Interviewer: What stands out on the surface this binder has to cover?

Designer: A tryptophan, the only one in the target. It sits on a helix of ComFB, a late competence development protein from Thiomicrospira, with acidic residues close by. The binder is a small helical protein. Every structure and every binding outcome we discuss is calculated, not measured, so only experiments could confirm them.

Interviewer: Which sequences do we begin with?

Designer: These two.

Target, ComFB: MAFDAIQNYYEKLVFDEIVQHYWTHELSEDELEDIACIALNTMSPRYIRHHVDLCFFMSQEERNRMVDEVKIAVAFAYKKVFS

Starting binder: SEERRRLARRLRNLELALAIVYGLRGRKLVDPDDPDGRESYARIDRIFDEAIRAVDEAVDAGNEEAVLDIYNEMKAASDREEDEYTAKVKARRQ

Predicted complex (target, then binder):
């Protein structure tokens, strides 16, 4: 029960990246999930309990770096799924 | 036919958008057990409910182009609610 509130922040970033840049690529739900898993497994997870922990313990520069890392990871995962 | 292929693409794209919206709904960054977060959590749920309905209506109207706009509006509104919650918690921890 205590662990229900813990989430990997990269999950939210991966989902948003897929919608923003891969929406028109006509992905199936299975392909989306494969891409998400591969991308998430290429990054060191960033576990948080809620948004406040992220805001207090992560600078804007770190958050921008995480977004950049996600773009690279999702692009790699996409290529791997479609190779 | 060309019309059937176009409709099929629109349905796949909408299914993808809905799958992602449902995934994000489970990842709200507001603690519902925090008194300062309880109402924000409910407002974010309503934002997602409205987005899901808007996507369904866009499908019914054949308005595929609106789906990305609906997603972006949902995301912006949800992010604002999370930022407002964060400001409350930050102020109380001072």
């Amino acid at each position: 029960m205590a662990f229900d509130a813990i989430q990997n922040y990269y999950e939210k970033l991966v989902f948003d990246e897929i919608v923003q840049h891969y929406w028109t690529h006509e992905l199936s739900e299975d392909e989306l999930e494969d891409i998400a898993c591969i991308a998430l497994n290429t990054m060191s997870p960033r576990y948080i309990r809620h948004h406040v922990d992220l805001c207090f313990f992560m600078s804007q520069e770190e958050r921008n770096r995480m977004v950049d890392e996600v773009k690279i990871a999702v692009a790699f995962a996409y290529k791997k799924v479609f190779s | 036919s060309e019309e059937r292929r176009r409709l099929a693409r629109r349905l796949r794209n909408l299914e993808l958008a809905l799958a992602i919206v449902y995934g994000l709904r489970g990842r709200k960054l507001v603690d519902p057990d925090d008194p300062d977060g309880r109402e924000s959590y409910a407002r974010i749920d309503r934002i997602f409910d409205e987005a899901i309905r808007a996507v369904d209506e866009a499908v019914d109207a054949g308005n595929e182009e609106a789906v990305l706009d609906i997603y972006n509006e949902m995301k912006a509104a949800s992010d604002r609610e999370e930022d407002e919650y964060t400001a409350k918690v930050k102020a109380r921890r001072q």

In the starting model, the binder's helix 1 runs along the target's Trp23 and Glu26. Its helix 3 reaches the target's Lys12, Asp16 and Phe56, and a loop meets the target's Gln7 and Glu11.

Interviewer: Round 1 makes two mutations in helix 3 of the binder, Glu64 to Phe and Glu82 to Asp. What happens?

Designer: The pair is predicted to bind worse, and the model finds no dependable placement for the complex. Glu64 only grazes the target's Trp23, but Glu82 forms a salt bridge with the target's Lys12 and packs against His51. Aspartate keeps the charge on a shorter side chain, so it may not reach Lys12 as well. The starting binder remains the working design.

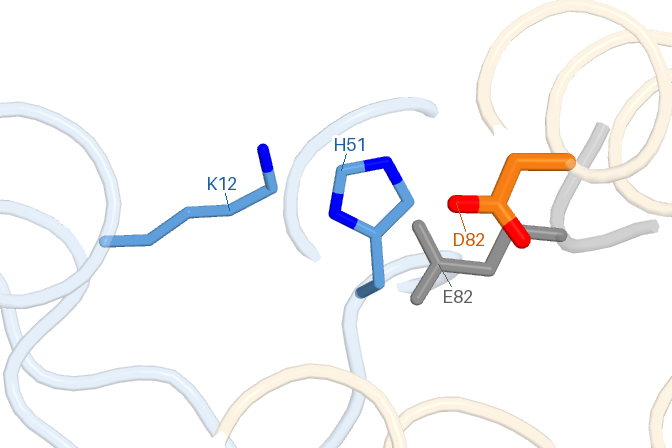
Close-up of Glu82 to Asp in the binder, with the old side chain in gray, the new one in orange, and the target's Lys12 and His51 in blue. Throughout, dashed lines are the polar contacts of just the one model drawn; only those that persist from model to model count as bonds in the text.

Interviewer: Round 2 takes Lys28 to Phe in the loop and Tyr71 to Glu in helix 3.

Designer: This comes out behind in the prediction, again without a pose to trust. Tyr71 hydrogen-bonds to the target's Asp16 and packs on its Val19. Glutamate would put a negative charge beside an aspartate, which probably repels. Lys28 touches Gln7 only through its backbone, so its side chain has less obvious work to lose. Neither mutation is kept.

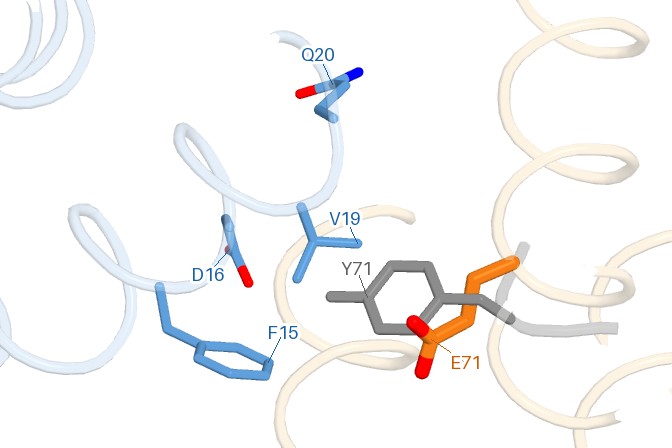
Close-up of Tyr71 to Glu in the binder, with Phe15, Asp16, Val19 and Gln20 of the target.

Interviewer: Round 3 combines Lys28 to His, Glu64 to Lys, Lys75 to Ala and Glu82 to Asn. How does that fare?

Designer: It is predicted to be harmful, and the model cannot settle the complex. Lys75 lies against the target's Asp16 and Glu82 pairs with Lys12. Alanine and asparagine carry no charge, so both attractions are probably lost. With four mutations together, the blame can't be divided. The working design stays put.

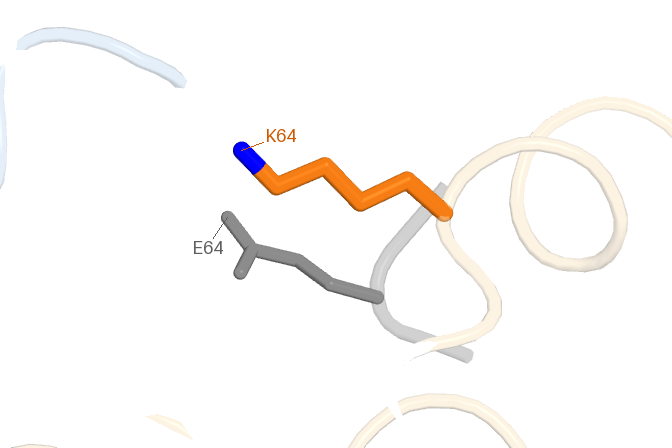
Close-up of Glu64 to Lys, with the variant laid onto the earlier design's pose and no target residue near enough to be drawn.

Interviewer: Round 4 changes Asn13 to Lys in helix 1 and Val55 to Ile in helix 2.

Designer: That comes out ahead in the prediction, and both mutations are carried forward. Lys13 packs on the target's Trp23, as Asn13 did. Its positive charge may also suit the acidic surroundings there. Residue 55 has no steady contact with the target before or after. Nearby, the binder's Leu29 shifts its packing from Ile48 to Leu54. Nothing separates the two mutations.

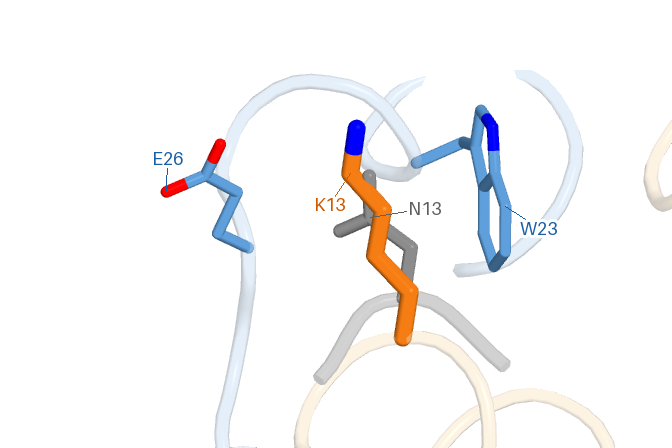
Close-up of Asn13 to Lys in the binder, with the target's Trp23 and Glu26.

Interviewer: Round 5 alters helix 3 three times: Tyr71 to Asn, Lys75 to Arg and Glu82 to Asp.

Designer: The trio is predicted to bind far worse, with no reliable pose. Asparagine lacks the aromatic ring that Tyr71 lays on the target's Val19, which is a plausible part of the loss. Arg75 keeps the positive charge facing Asp16, so charge alone doesn't explain the result. All three are dropped.

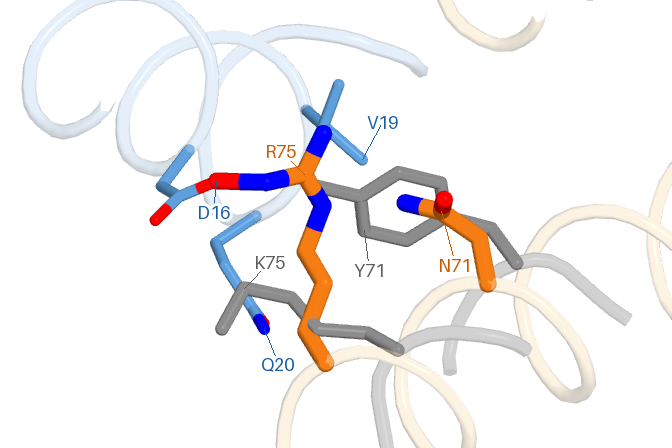
Close-up of Lys75 to Arg and Tyr71 to Asn in the binder, with Asp16, Val19 and Gln20 of the target.

Interviewer: In round 6, Lys13 goes to Ala and Leu29 to Tyr.

Designer: Far behind the working design, according to the prediction, and the complex has no clear arrangement. Lys13 had been resting on Trp23, while Leu29, in the loop, packed on the target's His51 and Leu54. Alanine is small and uncharged, so it probably offers Trp23 less to lean on. Whether Tyr29 adds to the damage is unresolved, and neither change is retained.

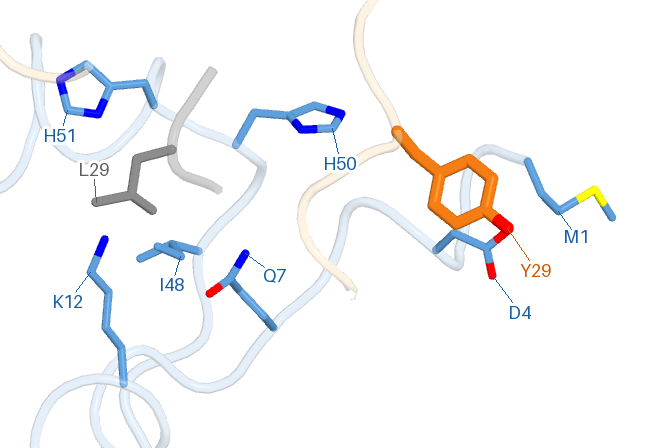
Close-up of Leu29 to Tyr, with the variant laid onto the earlier design's pose beside the target's Met1, Asp4, Gln7, Lys12, Ile48, His50 and His51.

Interviewer: Round 7 pairs Arg27 to Met in the loop with Glu82 to Tyr in helix 3.

Designer: It is predicted to bind worse, though here the contacts can be read. Met27 still packs on the target's Gln7 but gives up Arg27's salt bridge with Glu11. Tyr82 rests on His51 in place of Glu82's salt bridge with Lys12. Losing two charge pairs at once probably outweighs the packing that remains. The working design doesn't change.

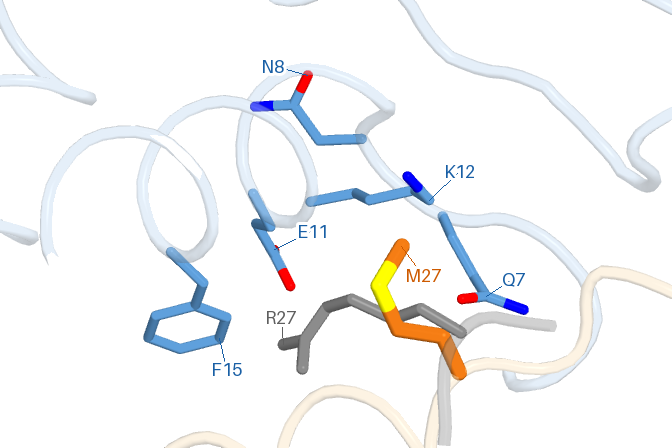
Close-up of Arg27 to Met in the binder, with Gln7, Asn8, Glu11, Lys12 and Phe15 of the target.

Interviewer: Round 8 brings Ala19 to Pro in helix 1 and Lys75 to Leu in helix 3.

Designer: Together they are predicted to be very harmful, and no trustworthy pose emerges. Ala19 hardly meets the target's Glu29, so the likelier trouble is within the binder: proline tends to disrupt the middle of a helix. Leu75 also removes the charge next to Asp16. Both are set aside.

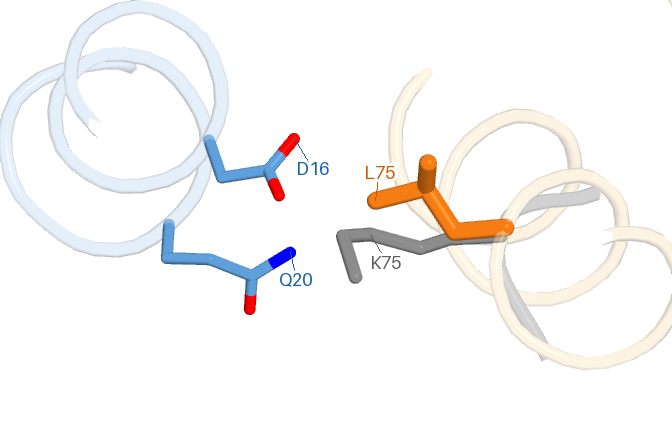
Close-up of Lys75 to Leu in the binder, with the target's Asp16 and Gln20.

Interviewer: Round 9 has Gly23 to Ala in helix 1 and Thr86 to Ala in helix 3.

Designer: The prediction puts this pair ahead, and both join the working design. Gly23 just brushes the target's Phe15, whereas Ala23 packs on it. The added methyl group probably gives that aromatic ring a little more nonpolar surface. Ala86 has less contact with Cys55 than Thr86 did, so its own effect is unclear.

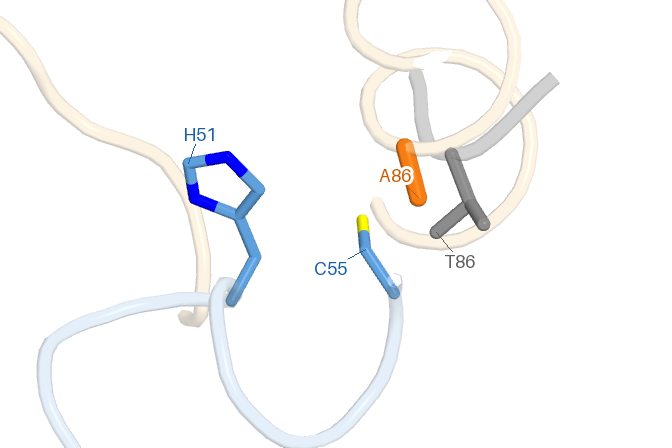
Close-up of Thr86 to Ala in the binder, with the target's His51 and Cys55.

Interviewer: Round 10 makes two more changes in helix 1, Glu15 to Arg and Tyr22 to Asp.

Designer: They are predicted to be harmless, with binding about level. Arg15 comes only loosely near the target's Glu29, and residue 22 has no steady contact either way. With so little touching the target, a flat result is unsurprising. The pair isn't carried forward.

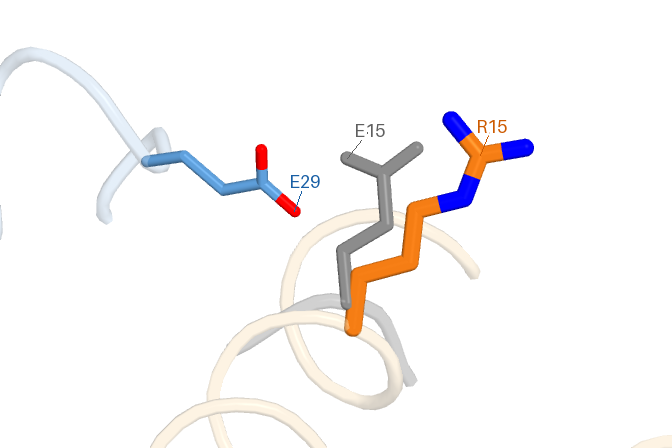
Close-up of Glu15 to Arg in the binder, with the target's Glu29.

Interviewer: Round 11 stays in helix 1 with Ala19 to Val, Ile20 to Val and Gly26 to Glu.

Designer: This trio is predicted to bind better, and the working design takes on all three. Val19 now packs on the target's Glu29 and Leu32, which Ala19 did not. Its larger nonpolar side chain probably suits Leu32. Val20 keeps its packing on Phe15 and the target's own Val19, but gives up Ile18 and Leu32. Glu26 of the binder meets nothing, and the shares of credit remain unknown.

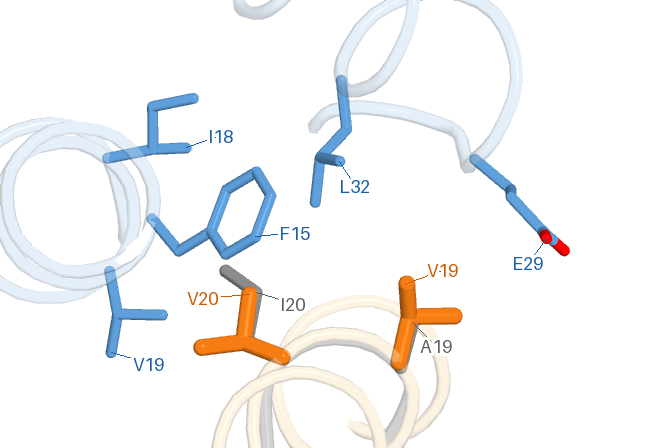
Close-up of Ile20 to Val and Ala19 to Val in the binder, with Phe15, Ile18, Val19, Glu29 and Leu32 of the target.

Interviewer: Round 12 turns to helix 3, with Leu68 to Met and Tyr71 to Leu.

Designer: Binding is predicted to be far worse, and the model has no firm view of the complex. Leu68 packs on Trp23, and methionine is nonpolar too, so polarity offers no explanation there. Leu71 cannot make Tyr71's hydrogen bond to the target's Asp16, which may matter more. Both mutations are left out.

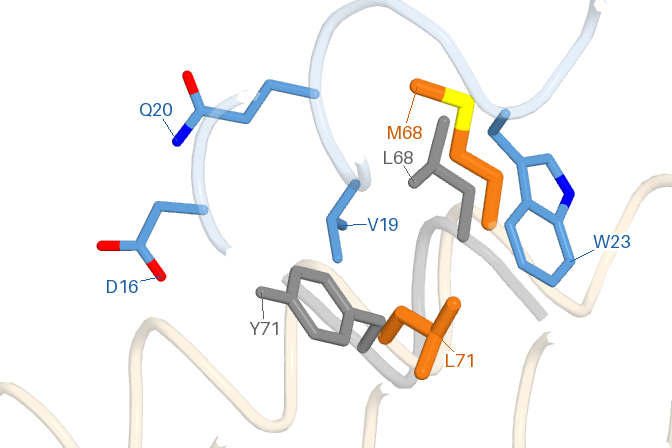
Close-up of Leu68 to Met and Tyr71 to Leu in the binder, with Asp16, Val19, Gln20 and Trp23 of the target.

Interviewer: Round 13 combines Glu15 to Ala, Val19 to Tyr, Val67 to Thr and Arg93 to Tyr.

Designer: It falls far behind in the prediction. Tyr19 loses Val19's packing on the target's Glu29 and Leu32. Thr67 loses Val67's packing on Trp23, and the unchanged Ala17 comes away from Trp23 as well. Threonine's extra polarity probably suits that ring less. Tyr93 still packs on Phe56, as Arg93 did. The working design continues without these four.

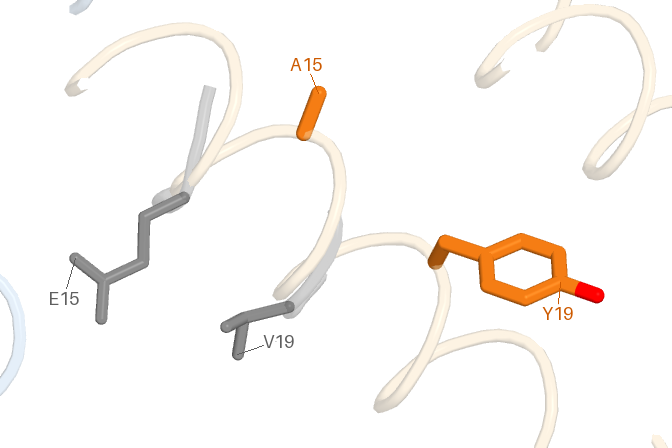
Close-up of Val19 to Tyr and Glu15 to Ala, with the old binder laid onto the new pose and no target residue near enough to be drawn.

Interviewer: Round 14 tries Val20 to Leu in helix 1 and Arg27 to Glu in the loop.

Designer: The two are predicted to be strongly harmful, with no dependable pose. Arg27 holds a salt bridge with the target's Glu11, and glutamate reverses the charge, so attraction probably becomes repulsion. Leu20 might contribute, but nothing tests it alone. Neither is adopted.

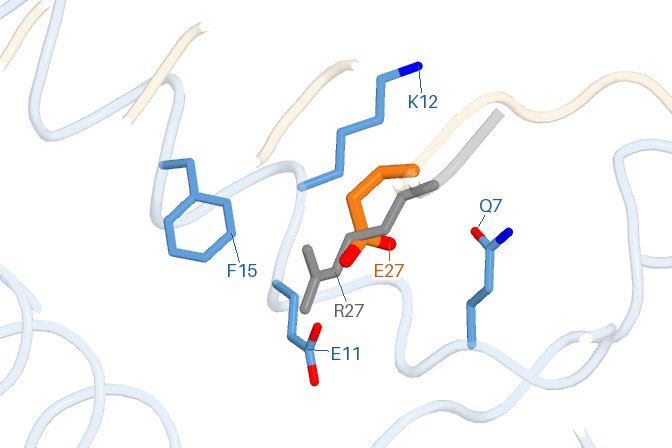
Close-up of Arg27 to Glu in the binder, with Gln7, Glu11, Lys12 and Phe15 of the target.

Interviewer: Round 15 enlarges three side chains: Ala17 to Gln, Ala23 to Leu and Lys28 to Tyr.

Designer: Much worse binding is predicted, yet the contacts don't fully explain it. Gln17 still packs on Trp23, Leu23 still packs on Phe15, and Tyr28 gains packing on Lys12. On the other side, the binder's Leu16 leaves Trp23 and Arg27 no longer packs on Gln7. The larger side chains may be crowding the fit. All three are discarded.

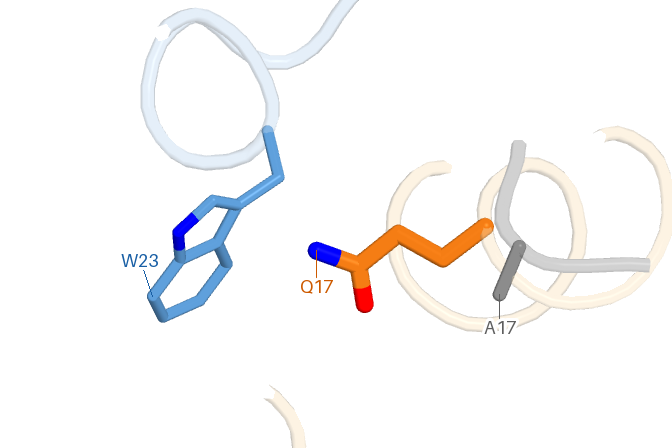
Close-up of Ala17 to Gln in the binder, with the target's Trp23.

Interviewer: Round 16 sets Glu15 to Tyr in helix 1 alongside Lys75 to Asn in helix 3.

Designer: This one is predicted to bind worse, despite reasonable contacts at both sites. Tyr15 hydrogen-bonds to the target's Glu29 and packs on it, and Asn75 hydrogen-bonds to Asp16. Elsewhere, Arg27 loses its backbone hydrogen bond to Lys12 and Leu29 stops packing on Tyr9. Why those shifts occur isn't clear. The working design holds.

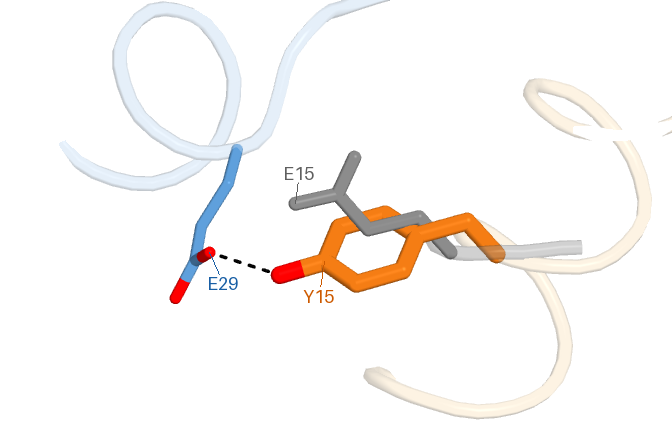
Close-up of Glu15 to Tyr in the binder, with the target's Glu29.

Interviewer: Round 17 applies Glu15 to Arg, Tyr22 to Asp, Asp60 to Ala and Asn72 to Arg.

Designer: The set is predicted to be helpful, and all four are carried forward. Arg15 now makes a salt bridge with the target's Glu29, where Glu15 had placed like charge beside like. Yet Arg15 and Asp22 made no difference as a pair in round 10, so the gain appears only with Ala60 and Arg72 added. Arg72 keeps Asn72's hydrogen bond to Gln20, and residue 60 has no steady contact. Which of those two matters is unresolved.

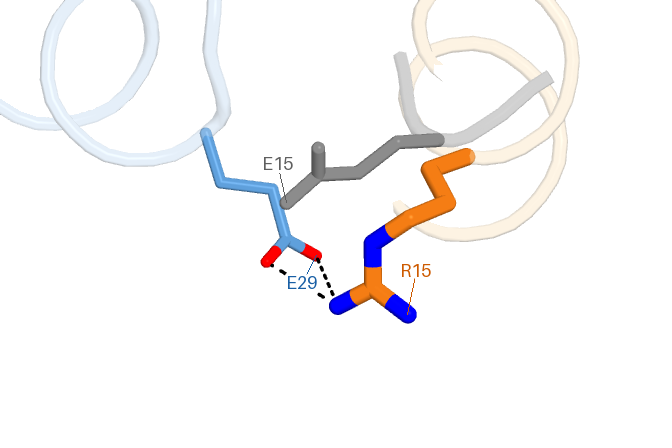
Close-up of Glu15 to Arg in the binder, with the target's Glu29.

Interviewer: Where does that leave the design?

Designer: The round 17 binder is the best overall, and it is predicted to bind far better than the starting one.

Final binder: SEERRRLARRLRKLRLALVVVDALRERKLVDPDDPDGRESYARIDRIFDEAIRAIDEAVAAGNEEAVLDIYREMKAASDREEDEYAAKVKARRQ

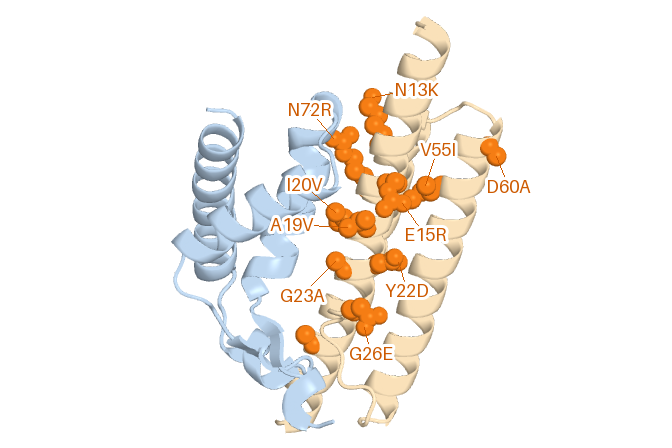
The whole final complex, with the target in pale blue, the binder in pale orange, and the side chains that differ from the start as orange spheres.

Interviewer: So what does this target want from a binder?

Designer: The predictions favor a nonpolar strip flanked by well-placed charges. Around the target's Trp23, they favor small or medium nonpolar residues at binder positions 16, 17, 67 and 68, with lysine at 13. Near Phe15 and Leu32, they favor alanine at 23 and valine at 19 and 20. The larger replacements tried at 17, 19, 20 and 23 all sit in losing combinations, as does proline at 19.

Charge should oppose the target's own. Arg27 faces Glu11 and Glu82 faces Lys12, and every replacement tried at either position belongs to a losing set. Arg15 suits Glu29, though its benefit shows only in company. Tyr71 combines a hydrogen bond to Asp16 with packing on Val19, and glutamate, asparagine and leucine all come out behind there. Lys75 beside Asp16 also looks worth keeping, although even arginine loses there, so charge isn't the whole story.

Interviewer: How firmly should a reader hold these lessons?

Designer: Loosely at single positions, because every round changes more than one residue. The predictions favor avoiding negative charge next to Glu11 or Asp16, and bulk along the helix 1 strip. They also favor leaving Leu29 and Lys28 in the loop alone, though the evidence there is thinner.